# Refining a nanobody against an archaeal DUF424 protein

The target was a DUF424 domain-containing protein from Archaea.

Target sequence: MYLKIHKTGPQEVVALCDEELIGKTLEENKFQLKISERFYKGEELSEDKIINILKSMGNLNIVGDKSVELALKIGIISEEDIIKIKGVPHVQVISF

Starting nanobody (VHH), numbered sequentially along the chain: QVQLVETGGGLVQAGGSLRLSCATSGFSFRYYILGWYRQAPGKERELVASITPDGSTNYADSVKGRFTISRDNAKNTISLEMNSLKPDDTAVYYCNIRGVFGSGFQNWGQGTQVTVSS

Co-folded model of the target and the binder:
């Protein structure tokens, strides 16, 4: 799994992505998800470090079976927030 | 899968009003940028109105003061209230959902026709 932290002004977002998905564009019906290296290709970190970062961040963007399963397991996302595109799960969560 | 479905289009006389609605099932859109776009024949699709997850709105100058975008996260719906309609508002109107922070997610509705007669 790759983890990347983006800063936009005072806000931060964590991008977490399964490694094999980098560079793909998923399209199904009228959905599109571009899994760009710029947004998703971060560092490989230990699972424990990934968990600690995910729990400390309010804004999350998560793509892939392994990444979404981890986020579900630790209770930071809800199943109702998951979108599947060509069988690949994607979640975006933001804190107001 | 998730589909965006627009309703509320039709034929109306100039000065009239319409309310467009767009709904989805299958996921919550509360964390997404929601928008209405329109495309007249022979023209490019243009932004009409958008609303962020925190409720901030943006309008095209041509519709400001006449159109109101709103969202209902509990019903997974977005609406566009259109007042004081003009013939120049004639177009196909599309709803749109996009990811925040410049992520690569987007989803489009099928479109609904709005025709304003003089």
């Amino acid at each position: 799994m790759y983890l990347k932290i983006h800063k936009t002004g005072p806000q931060e977002v964590v991008a977490l992505c399964d490694e094999e998905l980098i560079g793909k564009t998923l399209e199904e019906n009228k959905f599109q998800l571009k899994i760009s290296e710029r947004f998703y290709k971060g560092e490989e970190l230990s699972e424990d470090k990934i968990i600690n970062i995910l729990k400390s961040m309010g804004n999350l963007n998560i793509v892939g079976d392994k990444s979404v399963e981890l986020a579900l397991k630790i209770g930071i996302i809800s199943e109702e927030d998951i979108i599947k595109i060509k069988g690949v799960p994607h979640v975006q969560v933001i804190s107001f | 899968q998730v589909q965006l479905v627009e309703t509320g289009g039709g034929l109306v006389q100039a000065g009239g009003s319409l309310r467009l609605s767009c709904a989805t099932s299958g996921f919550s859109f509360r964390y997404y940028i929601l928008g209405w776009y329109r495309q007249a024949p022979g023209k490019e699709r243009e932004l009409v109105a958008s609303i962020t997850p925190d409720g901030s709105t943006n309008y095209a100058d041509s519709v400001k003061g006449r159109f109101t975008i709103s969202r209902d996260n509990a019903k997974n719906t977005i609406s566009l209230e259109m007042n004081s309609l003009k013939p120049d508002d004639t177009a196909v109107y599309y709803c749109n959902i996009r990811g925040v922070f410049g992520s690569g997610f987007q989803n489009w509705g099928q479109g609904t026709q709005v025709t304003v007669s003089s």

Every structure and every verdict on binding here came from computation, not from experiment.

## Trial 1: Pro53Phe

Pro53Phe, in the binder's CDR2, was strongly disfavored by the calculation. Proline had rested against target Phe96, but the variant could not be placed reliably on the target. With no trustworthy new contacts, the cause was uncertain: the loop may have needed proline's rigidity, or lacked room for a large side chain.

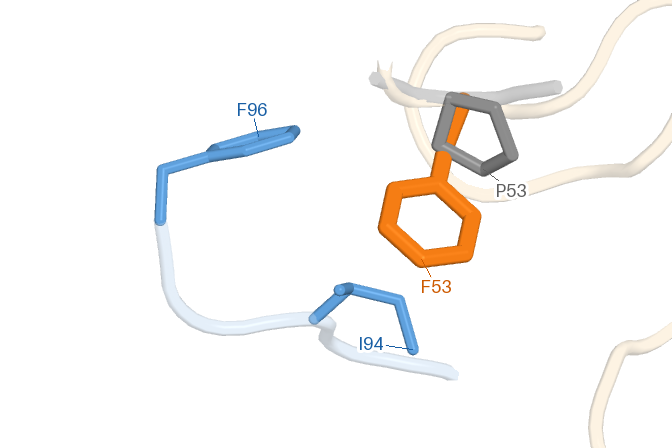
Pro53Phe near target Ile94 and Phe96, with the old side chain in gray, the new one in orange and target residues in blue. These views use one predicted model apiece and draw its polar contacts as dashes; some don't hold up in repeat predictions, and the text doesn't count them.

## Trial 2: Tyr32Asp

The CDR1 replacement Tyr32Asp came out far behind in the prediction. The tyrosine had lain against target Ile83 and Gln92, and without it no dependable binding arrangement emerged. A short, charged side chain was probably a poor substitute for a ring beside isoleucine, since burying a carboxylate means stripping away its water.

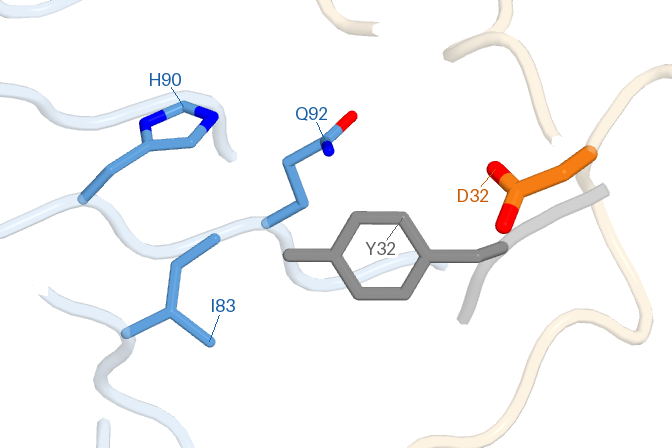
Tyr32Asp with target Ile83, His90 and Gln92.

## Trial 3: Tyr31Trp

The calculation disfavored Tyr31Trp, also in CDR1. Tyrosine had contacted target Asp81, Gln92, Val93 and Ile94. Tryptophan kept the backbone hydrogen bond to Gln92 and reached target Phe96, but gave up the packing against Asp81 and Gln92. The bulkier ring may have fitted this surface less comfortably.

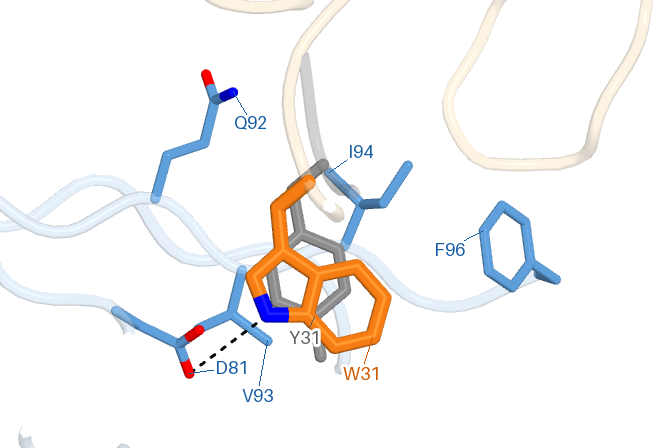
Tyr31Trp among target Asp81, Gln92, Val93, Ile94 and Phe96.

## Trial 4: Ser103Asn

In CDR3, Ser103Asn came out behind the starting design in the prediction. Asparagine preserved serine's contact with target Phe39, added one with Asn61, and hydrogen-bonded to Tyr40 and His90. Binder Phe101 also gained target Phe39, but it lost Gln11, while binder Tyr32 and Val100 lost their packing against target Gln92. Accommodating the larger side chain apparently cost more than the new bonds returned.

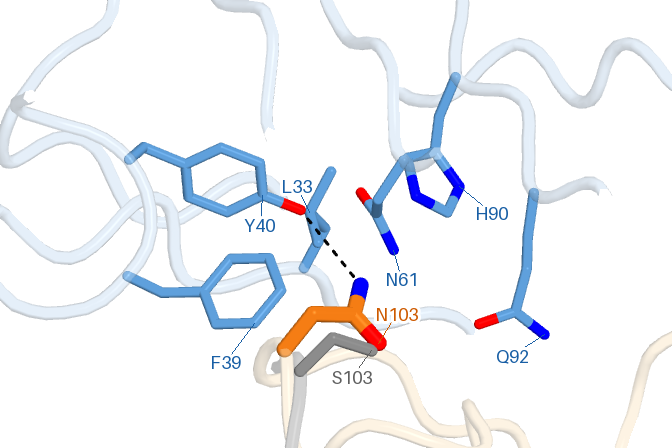
Ser103Asn with target Phe39, Tyr40, Asn61, His90 and Gln92.

## Trial 5: Gly104Ser

Gly104Ser, in CDR3, was favored by the calculation and was carried forward in the best design so far. Glycine had made a backbone-to-backbone hydrogen bond with Lys34, on a target strand, and serine also bonded to that backbone. Binder Trp108 gained packing against target Lys30, while binder Ser103 lost its contact with target Phe39. Serine is less flexible than glycine, so it may have steadied the loop along the strand.

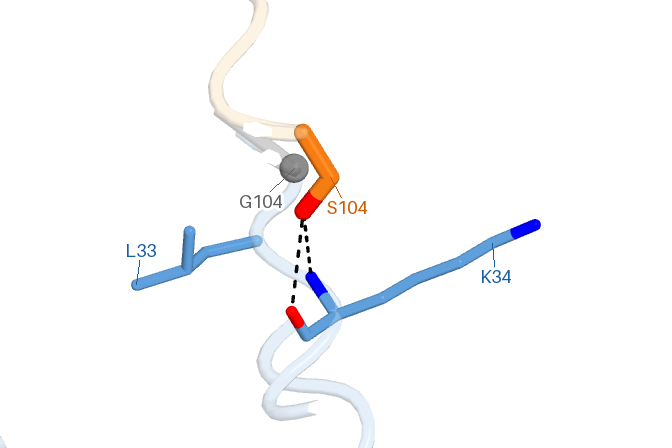
Gly104Ser beside target Leu33 and Lys34.

## Trial 6: Tyr32Trp

Made on the Ser104 design, Tyr32Trp came out behind in the prediction. Tryptophan met the same target residues as tyrosine, Ile83 and Gln92, but its CDR1 neighbor Phe27 lost contact with Ile83. The larger ring may have crowded a patch that several binder aromatics shared.

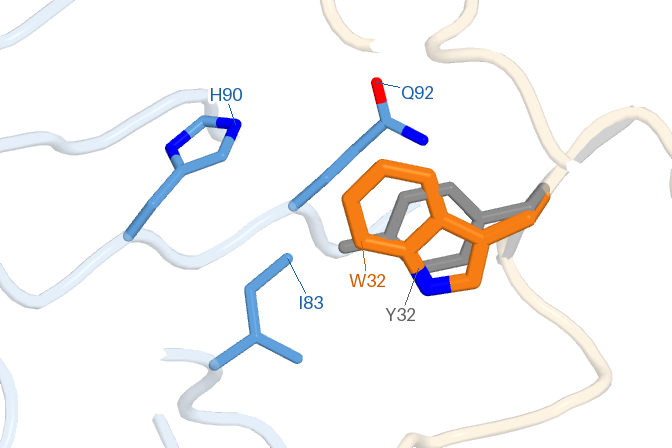
Tyr32Trp with target Ile83, His90 and Gln92.

## Trial 7: Gly102Tyr

The CDR3 replacement Gly102Tyr was disfavored by the calculation. Glycine had only grazed target Phe39, whereas tyrosine settled against target Thr8, and binder Trp108 lost its packing with target Lys30. Glycine allows backbone angles that strain other residues, and that freedom may have mattered more than an added contact.

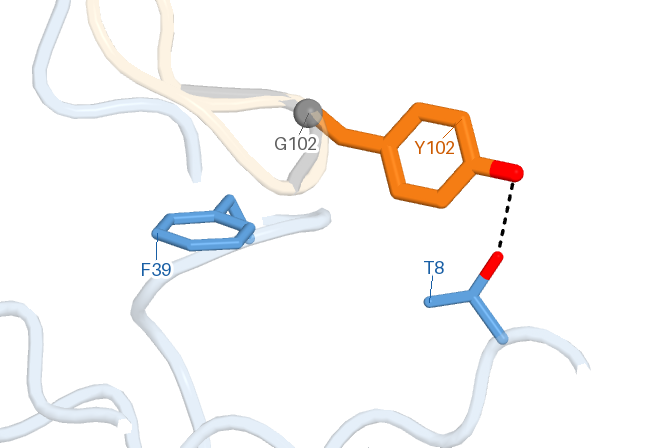
Gly102Tyr near target Thr8 and Phe39.

## Trial 8: Ser103Gly

Ser103Gly fell behind the best design so far in the prediction. In that design, this CDR3 serine hydrogen-bonded to target Asn61; glycine merely brushed Asn61, Phe39 and Tyr40. Binder Tyr32 and Val100 also lost packing against target Gln92, as did binder Pro53 against target Ile94. The small hydroxyl seemed to help seat the loop and the residues around it.

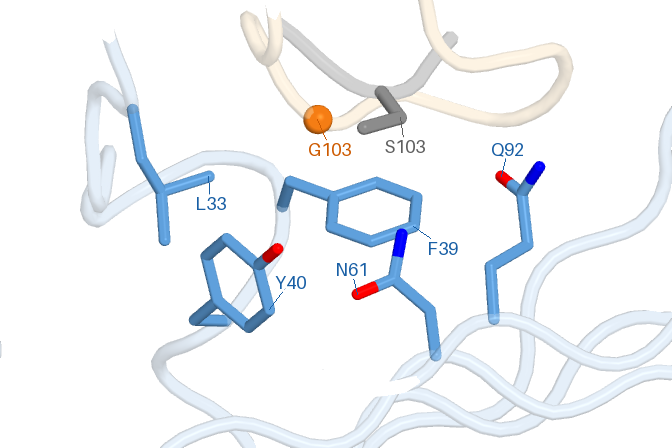
Ser103Gly with target Phe39, Tyr40, Asn61 and Gln92.

## Trial 9: Tyr31Phe

Tyr31Phe, in CDR1, came out about level in the prediction, so tyrosine stayed. Phenylalanine retained the backbone hydrogen bond to target Gln92 and the contacts with Val93 and Ile94, trading packing against Gln92 for Phe96. The hydroxyl therefore looked dispensable. Tryptophan had made the same contacts in trial 3 and fared worse, suggesting that ring size mattered in a way the contacts did not capture.

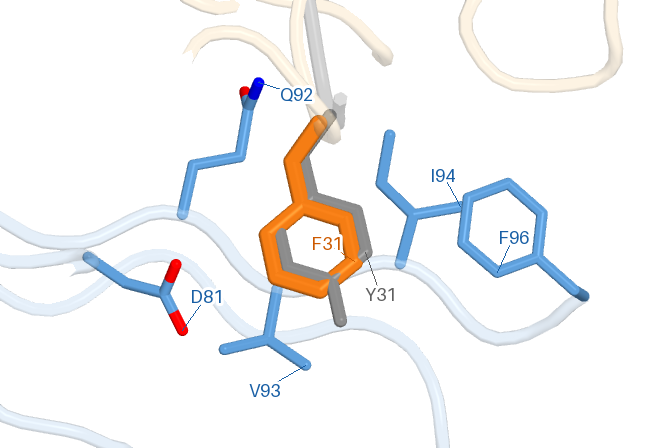
Tyr31Phe among target Asp81, Gln92, Val93, Ile94 and Phe96.

## Trial 10: Phe101Leu

The calculation heavily disfavored Phe101Leu, in CDR3. Leucine touched the same target residues as phenylalanine: Gln11, Val13, Asn59 and Ile94. Elsewhere, however, binder Tyr32 parted from target Gln92, binder Pro53 parted from target Ile94, and binder Ser103 lost its hydrogen bond to target Asn61. The broad, flat ring probably filled this site better and anchored the surrounding interface.

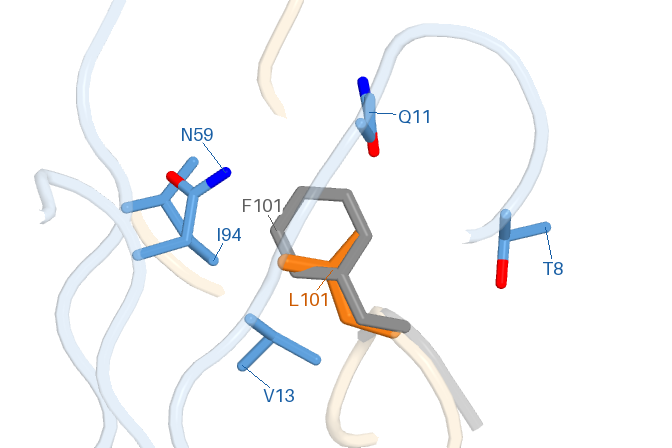
Phe101Leu with target Gln11, Val13, Asn59 and Ile94.

## Trial 11: Pro53Lys

With Pro53Lys in CDR2, the design came out far behind in the prediction. Proline had been nestled against target Ile94 and Phe96, and the lysine variant yielded no convincing complex. A charge would suit that hydrophobic pair poorly, but phenylalanine had also fared badly, so the likelier common cause was the loss of proline's compact, rigid shape.

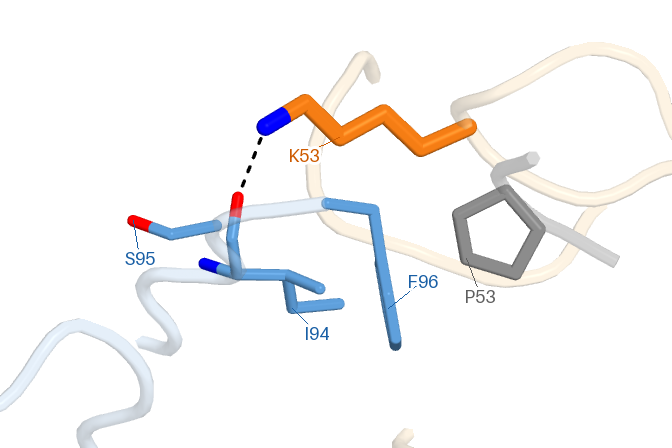
Pro53Lys near target Ile94, Ser95 and Phe96.

## Trial 12: Gln106Asp

Gln106Asp, late in CDR3, was disfavored by the calculation. The backbone pairing with target Gln32 survived, but the side-chain hydrogen bond to it did not. Binder Ser28 gained contact with target Glu80, and the backbone of binder Phe101 bonded to target Asn61 and Gln92. Against that, binder Tyr32 and Val100 lost packing with target Gln92, and binder Pro53 with target Ile94. The new negative charge may have shifted how the nanobody sat.

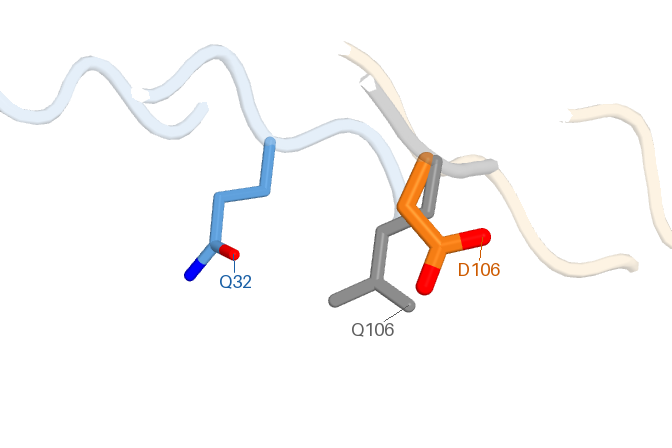
Gln106Asp beside target Gln32.

## Trial 13: Phe27Met

The calculation neither favored nor disfavored Phe27Met, in CDR1, and it was not kept. Phenylalanine had touched target Ile83; methionine reached both Ile83 and Phe31, while binder Phe105 lost contact with target His90. A flexible hydrophobic chain appeared to serve about as well as a ring here.

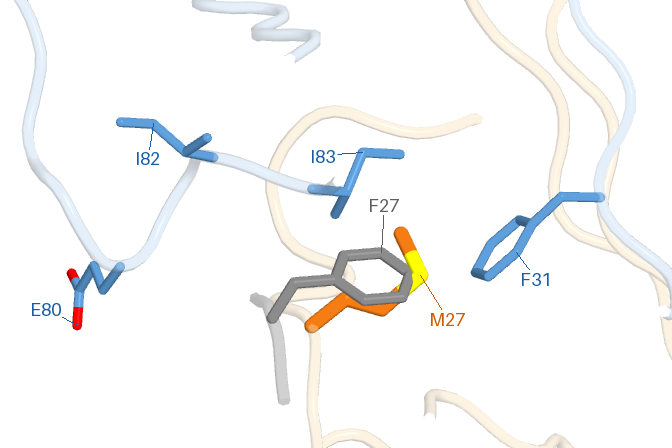
Phe27Met with target Phe31, Glu80, Ile82 and Ile83.

## Trial 14: Ser103Arg

Ser103Arg, in CDR3, finished far behind in the prediction. Serine had hydrogen-bonded to target Asn61, whereas the arginine variant's placement was too uncertain to assign contacts. The long, charged side chain probably did not fit. Together with asparagine and glycine, it pointed to a site suited to a small polar residue.

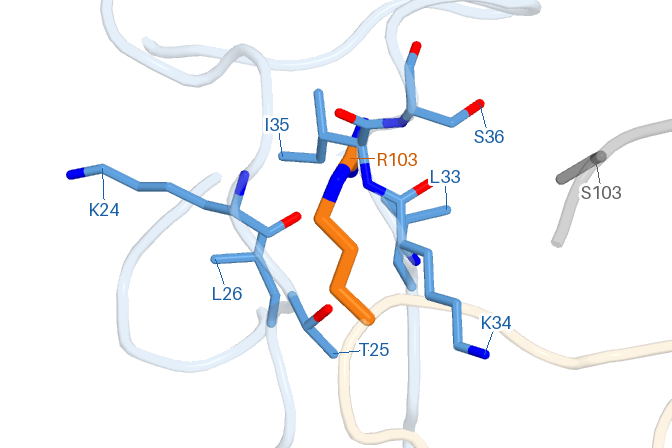
Ser103Arg laid onto the earlier design's pose, with target Lys24, Thr25, Leu26 and Leu33 through Ser36.

## Trial 15: Gln106Ser

The CDR3 replacement Gln106Ser roughly tied in the prediction, and glutamine remained. Like aspartate, serine kept the backbone pairing with target Gln32 and dropped the side-chain hydrogen bond, but it left the other contacts intact. That bond thus seemed to contribute little, and aspartate's setback more plausibly came from its charge or the accompanying rearrangement.

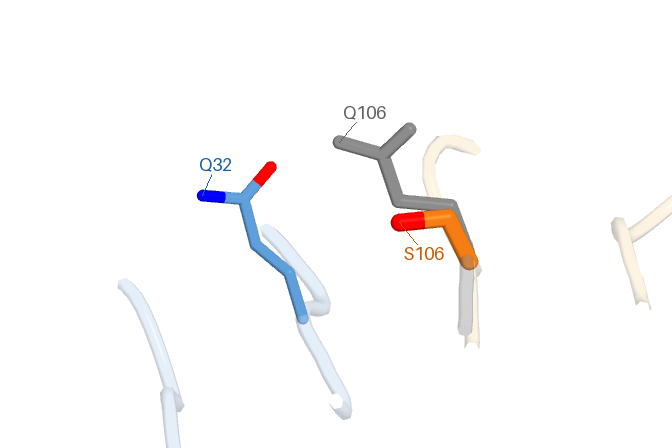
Gln106Ser beside target Gln32.

## Trial 16: Gly26Tyr

Gly26Tyr, in CDR1, came out far ahead in the prediction and was kept. Glycine had made no consistent contact with the target. Tyrosine lay against target Phe31 and Ile83 and hydrogen-bonded to the backbone of Lys84. Two binder framework residues gave up packing, Val2 with target Phe31 and Trp108 with target Lys30. The gain probably came from a ring that covered hydrophobic surface while its hydroxyl found a polar partner.

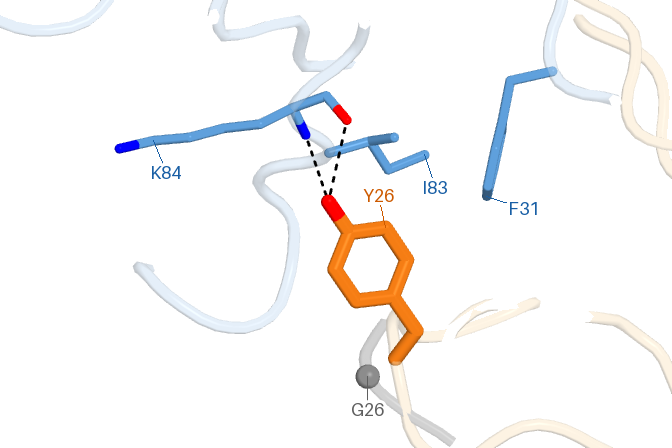
Gly26Tyr with target Phe31, Ile83 and Lys84.

## The final design

The best design overall was Gly26Tyr/Gly104Ser, which the calculation strongly favored over the starting nanobody and modelled with a confident interface.

Final sequence: QVQLVETGGGLVQAGGSLRLSCATSYFSFRYYILGWYRQAPGKERELVASITPDGSTNYADSVKGRFTISRDNAKNTISLEMNSLKPDDTAVYYCNIRGVFGSSFQNWGQGTQVTVSS

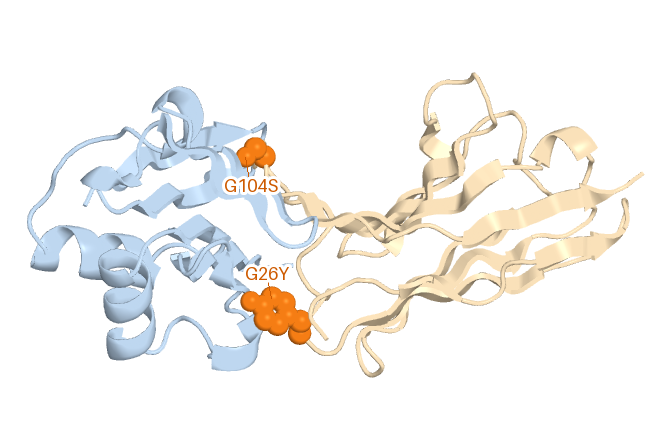
The final complex, with the target in pale blue, the binder in pale orange and the Gly26Tyr/Gly104Ser side chains as orange spheres.

## What this target wants from a binder

The predictions favored hydrophobic cover over two parts of the target. The first, around target Phe31 and Ile83, was met by binder Tyr26, Phe27 and Phe105. Tyrosine at 26 gave the largest predicted gain, and position 27 accepted methionine too. The second ran from target Gln92 to Phe96 and across to Gln11, Val13 and Asn59. There the calculation preferred a binder with tyrosine or phenylalanine at 31, tyrosine at 32, proline at 53 and phenylalanine at 101.

The favored design also hydrogen-bonded to the target backbone at Lys30, Gln32 and Lys34, through binder residues 104 and 106 to 108. Serine was preferred to glycine at 104, glutamine or serine served at 106, and the nearby loop did best with glycine at 102 and serine at 103. Binder Arg30 formed salt bridges with target Glu80 and Asp81, although no trial tested their worth.

The predictions argued against tryptophan at binder positions 31 and 32, aspartate at 32 and 106, leucine at 101, glycine at 103, and larger side chains at 53, 102 and 103. Added bulk paid off most where an unengaged position could reach hydrophobic surface, while new contacts inside the existing interface often came at the expense of others.